# Substitutions in a minibinder against a bacterial protein-tyrosine phosphatase

The target was a bacterial protein-tyrosine phosphatase, and the binder was a helical protein of 82 residues. All structures and binding effects described here were computed, not measured.

Target sequence: MNILIVCTANINRSYMAERILKGHLKKGGEKHIHVSSAALLDMKGADADPVAAGLLMENGYDGSGHRSSFLTDRQIDQADLILVMENSQKRLVLDRFPKADGRVRLLKSYSENYSDADPDIQDPYRMSIYHYRVCFSEIYLSVQGLLESLSKRGQR

Starting design: NLLKQKKSLKKLAKNQFENQFKKKIDKKKVIELFRMIFGDDDDLDDELEKIEEKSSKKEFLEFLLKLREKVIDKFFKKKENQ

Here is the predicted structure of the unmutated complex.
Amino acid sequence: MNILIVCTANINRSYMAERILKGHLKKGGEKHIHVSSAALLDMKGADADPVAAGLLMENGYDGSGHRSSFLTDRQIDQADLILVMENSQKRLVLDRFPKADGRVRLLKSYSENYSDADPDIQDPYRMSIYHYRVCFSEIYLSVQGLLESLSKRGQR
Amino acid sequence: NLLKQKKSLKKLAKNQFENQFKKKIDKKKVIELFRMIFGDDDDLDDELEKIEEKSSKKEFLEFLLKLREKVIDKFFKKKENQ
Repeated sequence: MNILIVCTANINRSYMAERILKGHLKKGGEKHIHVSSAALLDMKGADADPVAAGLLMENGYDGSGHRSSFLTDRQIDQADLILVMENSQKRLVLDRFPKADGRVRLLKSYSENYSDADPDIQDPYRMSIYHYRVCFSEIYLSVQGLLESLSKRGQR
Repeated sequence: NLLKQKKSLKKLAKNQFENQFKKKIDKKKVIELFRMIFGDDDDLDDELEKIEEKSSKKEFLEFLLKLREKVIDKFFKKKENQ
């Protein structure tokens, strides 16, 4: 199973989500679930935002070695599940790759406190450390709910 | 702009706590979420102990929303004075 996580620049939100999810899948021994992340904009291989990398490492996740990956047609073809941070990003992915229809979901929809009135995970870039912590917490809760969903599928 | 960031943060944090309350009322989980966002203040720890001890569900949410504002206001005041 291939999970692709997408945000605008792939230096904060999708980077953090990928690393949190990978960390838990590795600990759970899930060998057949693969995770990657990509950007809607070509950031030309930019490094992770240092604040996001710091939050990952402070919470016991591997923050090293990340470079932004521009979203490709091949990545869309190979993904079984495509996760986005905002409803607007869902629309952009479907406009650009109509074949992804039925495979694109909001990451936040997996969170235990999800509300249709508050569906997006906001970009913390260049905001306060508390904005990054809110973003991290929303991603963390969403990944926990996703892990629960993946575990139920594996119990057949 | 610091004022815009301050308003944005107050709204984001409020939405998280209200959504948690609406879906599940587990004081410990909501306090854990609060600490994940706002932790590392000694005054904060004292106030969180008070709310855990003796609050109704309504008092619990009202206190957390006020405490959220106190932490955010203190942070942005410090930034303005630098």

The binder's first helix ran along the target, with Gln5, Ser8 and Leu9 gathered around the target's His131, and Asn19, Gln20 and Lys23 against its Asn113. From the second helix, Lys29 formed a salt bridge with the target's Glu112, while Met36, Ile37 and Phe38 lay on the target helix carrying Tyr130, Val134 and Ser137. Phe75, in the fourth helix, also rested on Tyr130.

Each design was built on, and compared with, the best so far, called the incumbent. Substitutions were always in the binder, and residues numbered above 100 belong to the target.

## Ala13 to Ser

In the Ala13 to Ser variant, predicted recognition of the target was better. Neither side chain at this first-helix position made a lasting target contact, and nearby Gln16 lost its hydrogen bond to the Val134 backbone and its packing on Glu138. The contacts therefore did not explain the gain. This design became the incumbent.

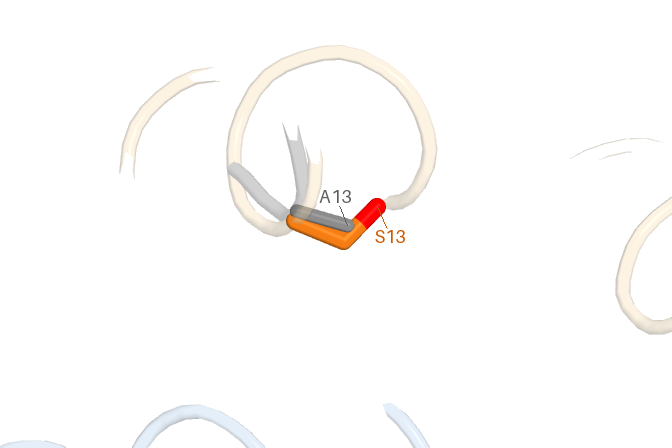
Ala13 to Ser, with the old side chain gray and the new one orange; target residues, blue in these close-ups, are too distant to appear here. Throughout, dashed lines are the polar contacts of just the one model drawn; the text follows the consensus of the predictions, so the two can differ.

## Met36 to Ser

With Met36 changed to Ser, the design was predicted to bind about the same. Methionine had packed against Phe136, Ser137 and Tyr140, whereas the short serine only grazed Arg133 and Ser137. The Lys29 salt bridge to Glu112 also disappeared. Apparently neither interaction was essential, and the incumbent stayed.

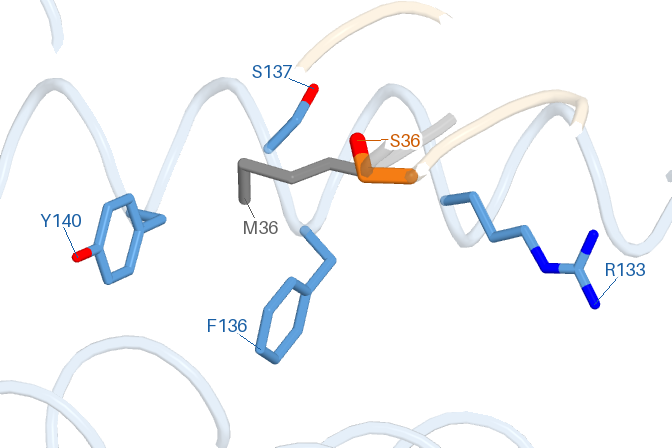
Met36 to Ser, beside the target's Arg133, Phe136, Ser137 and Tyr140.

## Leu9 to Thr

When Leu9 was replaced by Thr, the binder fell far below the incumbent in predicted binding. Leucine had packed on Tyr130 and His131, with a backbone hydrogen bond to the latter. The variant yielded no reliable bound structure, so its contacts could not be read. Threonine is shorter, more polar and less comfortable in a helix, any of which might have undermined this patch. Leu9 was kept.

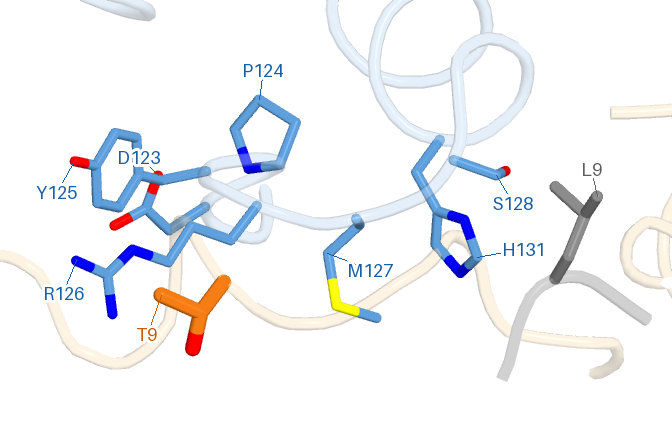
Leu9 to Thr, overlaid on the earlier design's pose, near target residues Asp123 through Ser128 and His131.

## Ile37 to Thr and Phe75 to Gln

Modeling Ile37 to Thr together with Phe75 to Gln appeared to impair binding. Thr37 still packed on Val134 and gained a hydrogen bond to Ser137, but lost the backbone hydrogen bond to Arg133. Gln75 touched and hydrogen-bonded to Tyr130, but gave up phenylalanine's packing on Ser128 and Ile129.

The new polar contacts may have been poor compensation for lost hydrophobic surface, although the blame could not be divided between the substitutions. Both were dropped.

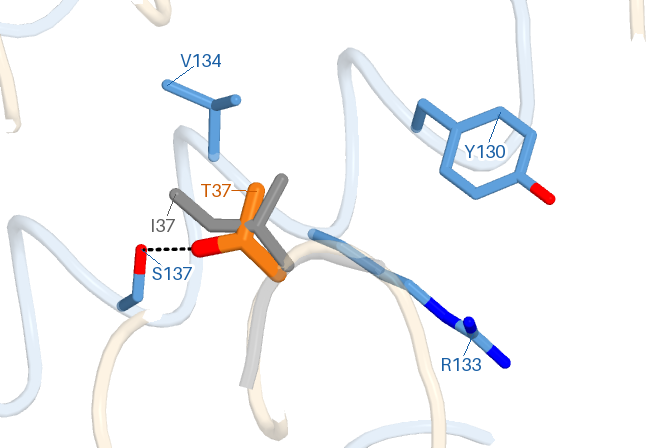
Ile37 to Thr, with the target's Tyr130, Arg133, Val134 and Ser137.

## Gln5 to Trp

As for Gln5 to Trp, the binder ended up with weaker predicted binding. Glutamine had hydrogen-bonded to the backbone of Arg126 and Ser128 in a target loop. Tryptophan packed along that loop and on His131, but made neither bond. Farther along the binder's helix, Asn19, Gln20 and Lys23 stopped packing on Asn113. The loop seemed to suit a slim polar partner better than a broad ring, and Gln5 stayed.

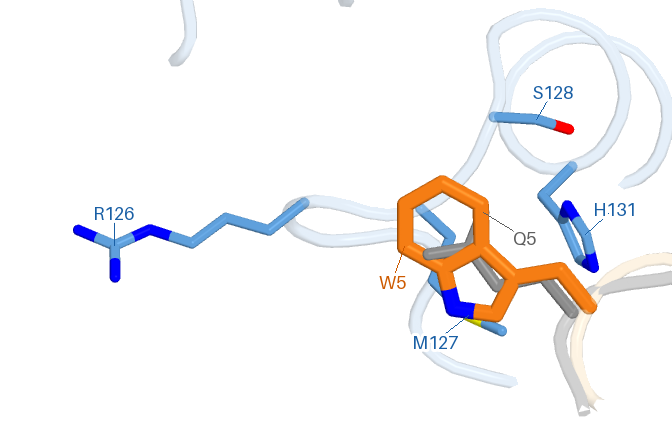
Gln5 to Trp, against the target's Arg126, Met127, Ser128 and His131.

## Gln5 to Glu and Met36 to Phe

Gln5 to Glu with Met36 to Phe gave no appreciable change in predicted binding. Glutamate, close to glutamine in shape, kept the packing on Met127 and the hydrogen bond to the Ser128 backbone, though not the one to Arg126. Phe36 still covered Phe136 and Ser137, trading Tyr140 for Arg133. The result fitted a tolerant position 36 and a preference for a slender hydrogen-bonding residue at position 5. The incumbent was unchanged.

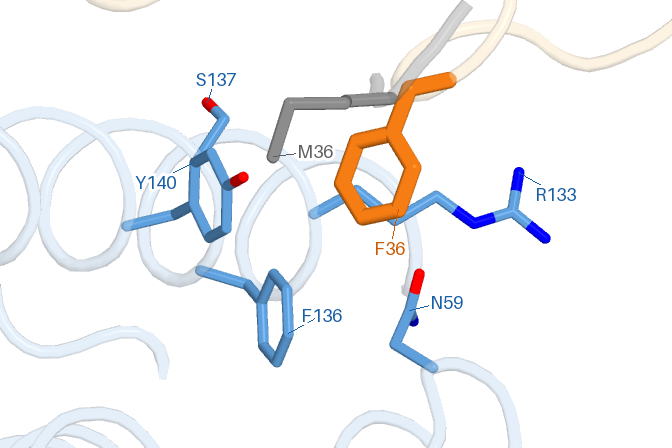
Met36 to Phe, among the target's Asn59, Arg133, Phe136, Ser137 and Tyr140.

## Gln20 to Phe and Asp45 to Val

In the variant combining Gln20 to Phe and Asp45 to Val, computed recognition of the target improved. Gln20 had packed only on Asn113, while phenylalanine also reached Glu112 and the hydrophobic Leu141. Position 45, in the third helix, had no persistent target contact before or after. Elsewhere, Gln16 gained a backbone hydrogen bond to Asn113, Ile37 packed on Arg133, and Asp40 hydrogen-bonded to Tyr130.

A ring covering Leu141 was a plausible source of the gain, but neither substitution was tested alone. Both were carried forward in the new incumbent.

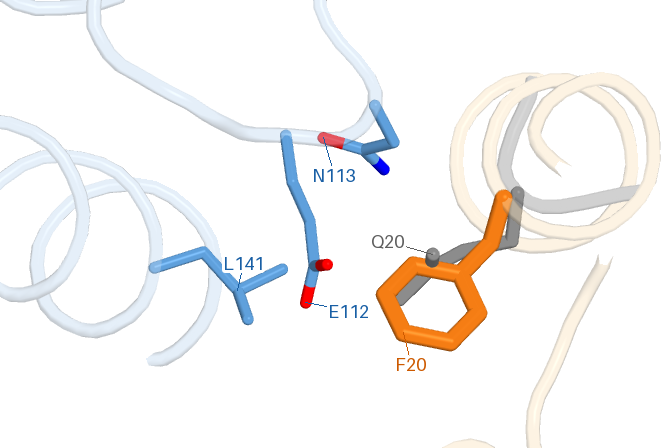
Gln20 to Phe, beside the target's Glu112, Asn113 and Leu141.

## Phe75 to Tyr

The Phe75 to Tyr variant was expected to bind about as well as the incumbent. Tyrosine preserved the ring and its packing on Ser128, Ile129 and Tyr130, and the added hydroxyl found no steady hydrogen-bond partner on the target. Phe75 was retained.

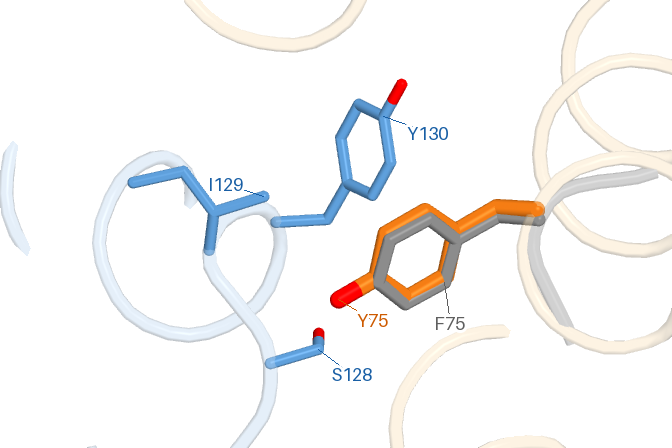
Phe75 to Tyr, against the target's Ser128, Ile129 and Tyr130.

## Leu3 to Lys and Gln16 to Leu

With Leu3 to Lys and Gln16 to Leu, the binder matched the incumbent in the predictions. Position 3 stayed out of the interface. Leu16 kept the backbone hydrogen bond to Asn113 but could not make glutamine's bond to Ser137, and Met36 also lost its packing on that serine. Those Ser137 contacts seemed dispensable. Neither substitution was adopted.

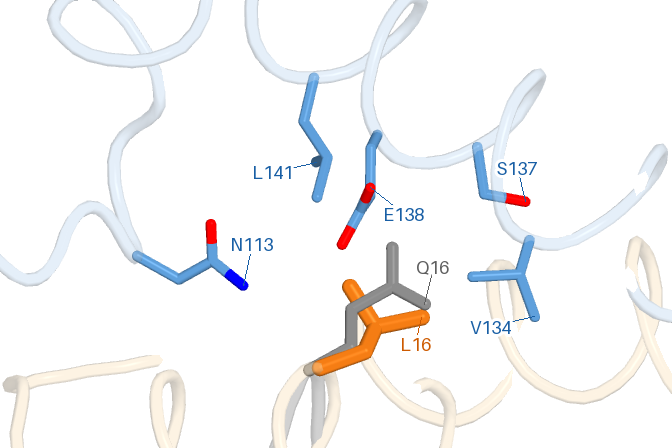
Gln16 to Leu, near the target's Asn113, Val134, Ser137, Glu138 and Leu141.

## Leu44 to Ile

Changing Leu44 to Ile appeared to leave modeled binding unaffected. This exchanged similar hydrophobic side chains in the third helix, where neither had a lasting contact with the target. The incumbent stood.

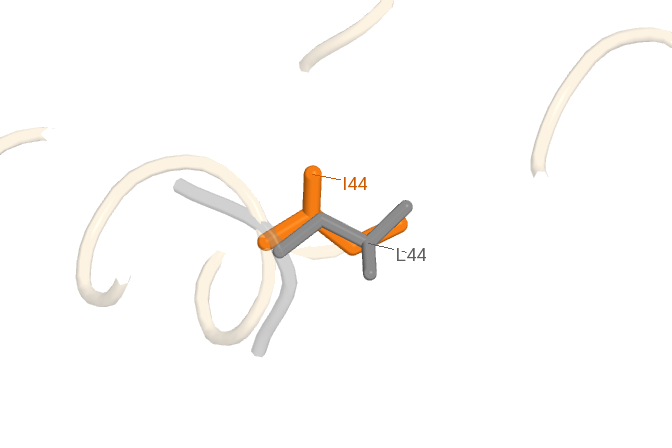
Leu44 to Ile, with no target residue close enough to be drawn.

## Gln16 to Leu and Phe75 to Tyr

For Gln16 to Leu paired with Phe75 to Tyr, predicted binding ended up much as before. Leu16 again lacked the hydrogen bond to Ser137. Tyr75 held on to Ser128 and Tyr130 but not Ile129, suggesting that this edge of the patch mattered little. The pair was not carried forward.

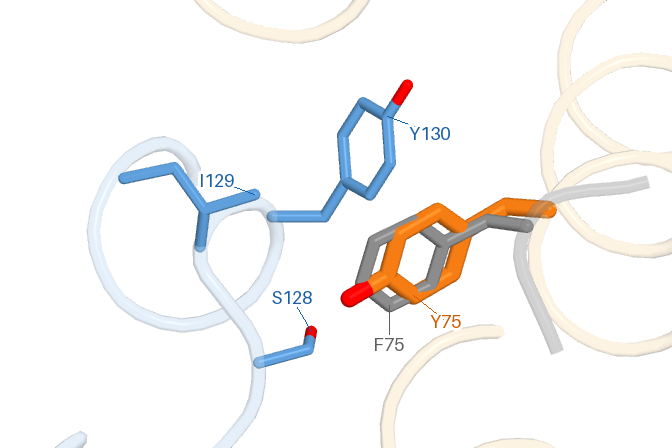
Phe75 to Tyr in the design with Leu16, shown with the target's Ser128, Ile129 and Tyr130.

## Lys24 to Val

Lys24 to Val produced a much worse predicted binder. Lys24 sat in the loop after the first helix, without steady target contact, and the variant could not be placed on the target with confidence. No lost lysine contact could explain this. A branched valine might have disturbed the turn that positions the first two helices, but that was conjecture. Lys24 was kept.

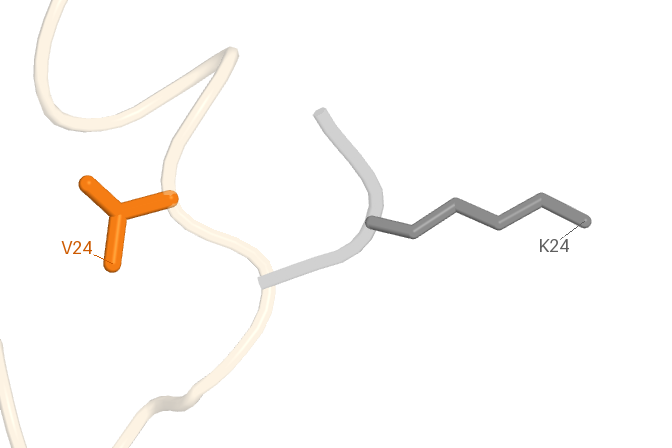
Lys24 to Val, overlaid on the earlier design's pose, with no target residue near enough to show.

## Lys10 to Tyr and Phe75 to Tyr

In the variant with Lys10 to Tyr and Phe75 to Tyr, predicted recognition was intact. Although next to Leu9 in sequence, position 10 engaged the target with neither side chain. Tyr75 reproduced phenylalanine's packing, and the incumbent remained.

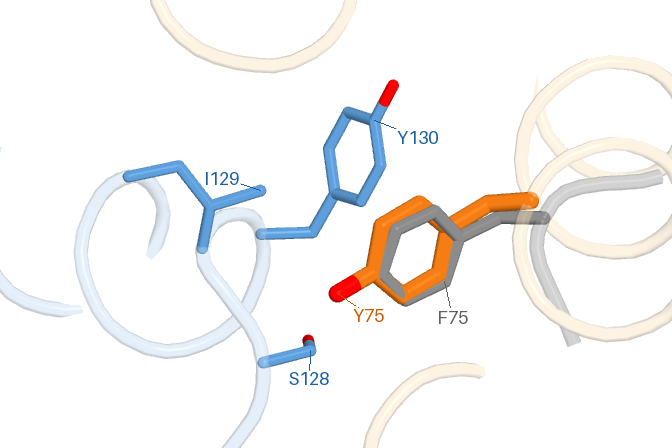
Phe75 to Tyr in the design with Tyr10, beside the target's Ser128, Ile129 and Tyr130.

## Lys4 to Glu and Phe75 to Tyr

The design carrying Lys4 to Glu and Phe75 to Tyr was computed to bind about the same. The charge reversal fell at a first-helix position with no stable target contact, while the ring at position 75 still covered Ser128, Ile129 and Tyr130. Neither substitution was kept.

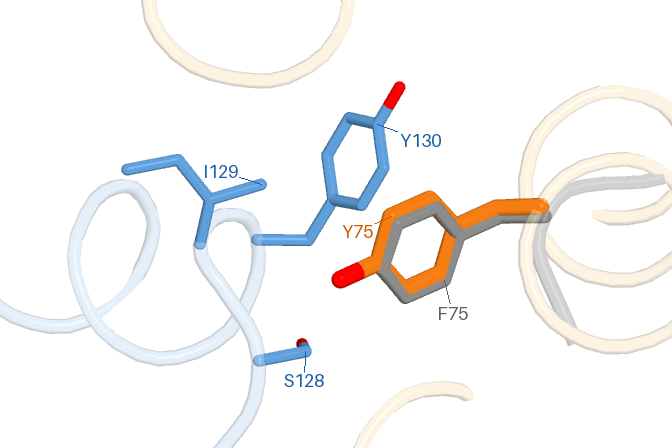
Phe75 to Tyr in the design with Glu4, next to the target's Ser128, Ile129 and Tyr130.

## Gln16 to Leu and Glu80 to Ala

With Gln16 to Leu and Glu80 to Ala, the binder was predicted to perform like the incumbent. Position 80, near the end of the fourth helix, stayed clear of the interface. Leu16 kept its backbone bond to Asn113 and lacked the one to Ser137, while Met36 slipped off Ser137 and Phe75 off Ile129. These losses again seemed affordable, and the incumbent held.

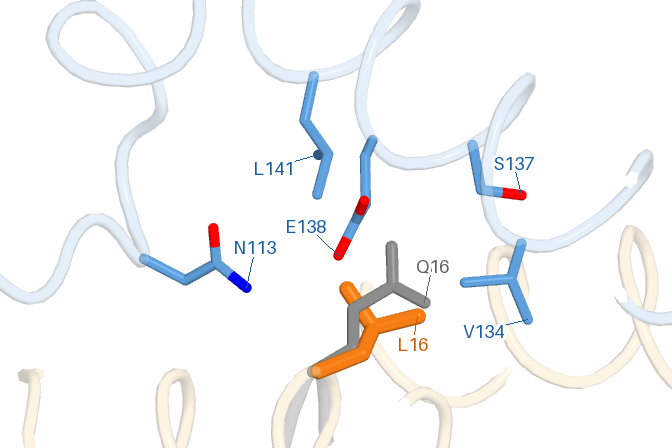
Gln16 to Leu in the design with Ala80, near the target's Asn113, Val134, Ser137, Glu138 and Leu141.

## Lys57 to Gly

In the model, Lys57 to Gly appeared to have little effect on binding. Neither residue contacted the target steadily. Glycine can destabilize a helix, but no binding penalty emerged at this site in the fourth helix. Lys57 stayed.

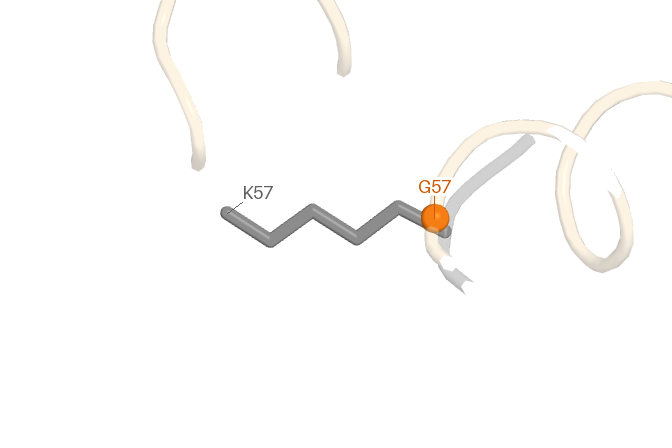
Lys57 to Gly, with no target residue within drawing range.

## Phe75 to Gly

As for Phe75 to Gly, the binder ended up binding worse in the predictions. Without the ring that had covered Ser128, Ile129 and Tyr130, position 75 only brushed Tyr130. The binder's Val71 also lost its packing on Tyr130, and a new contact between its Phe76 and Ser128 did not compensate. Since tyrosine had been tolerated here, aromatic bulk was probably what mattered, though glycine may also have loosened the helix. Phe75 was retained.

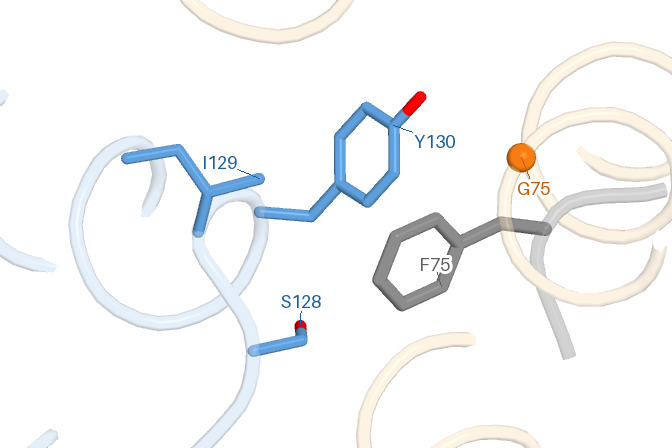
Phe75 to Gly, opposite the target's Ser128, Ile129 and Tyr130.

## Gln5 to Tyr

Gln5 to Tyr gave a far weaker binder by prediction. Glutamine had packed on Met127 and His131 and hydrogen-bonded to the Ser128 backbone, but the variant had no dependable bound pose. Taken with the tryptophan and glutamate designs, this suggested that the site accommodated rings poorly, though it did not explain the severity with tyrosine. The substitution was discarded.

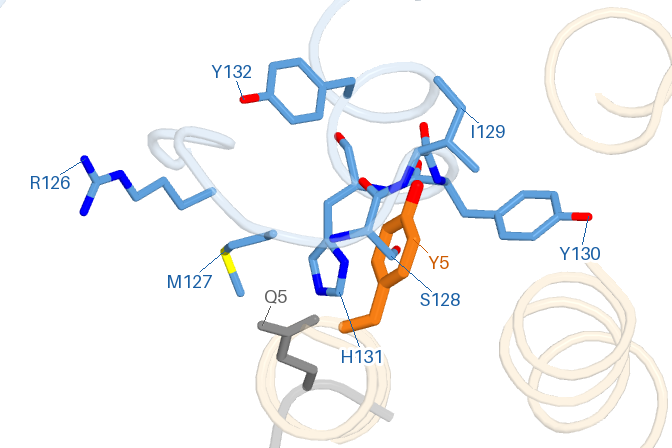
Gln5 to Tyr, overlaid on the earlier design's pose, beside target residues Arg126 through Tyr132.

## The resulting design

The best design carried Ala13 to Ser, Gln20 to Phe and Asp45 to Val. It was predicted to bind better than the starting design, and its interface was modeled with confidence.

Final sequence: NLLKQKKSLKKLSKNQFENFFKKKIDKKKVIELFRMIFGDDDDLVDELEKIEEKSSKKEFLEFLLKLREKVIDKFFKKKENQ

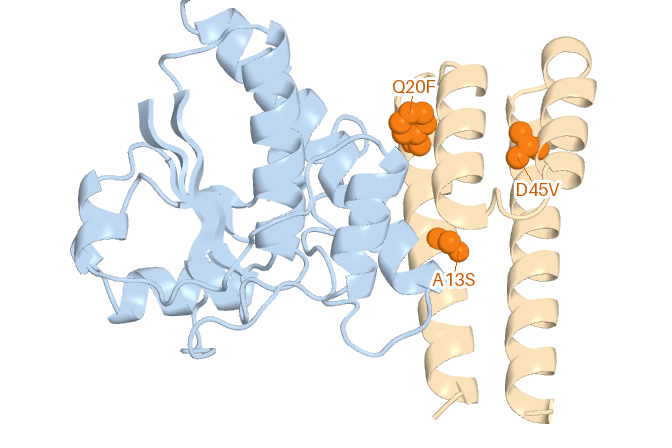
The final complex, with the target pale blue, the binder pale orange and the side chains that differ from the start as orange spheres.

## What this target wants from a binder

The predictions favored close coverage of the target's Tyr130 and His131 and the loop before them. That meant leucine at binder position 9, an aromatic Phe or Tyr at 75, and a slender polar residue at 5 that could hydrogen-bond to the Ser128 backbone. Across the site, they favored Phe20 against Glu112, Asn113 and Leu141, with the caveat that it arrived together with Val45. Ser13 was also favored, for no evident reason.

Positions 16 and 36 touched the target but tolerated change, as did most of the positions tested outside the interface. The predictions argued against aromatic rings at 5, threonine at 9, glycine at 75, and the polar pairing of Thr37 with Gln75. They also disfavored valine at 24, where a loop residue mattered without any steady contact with the target.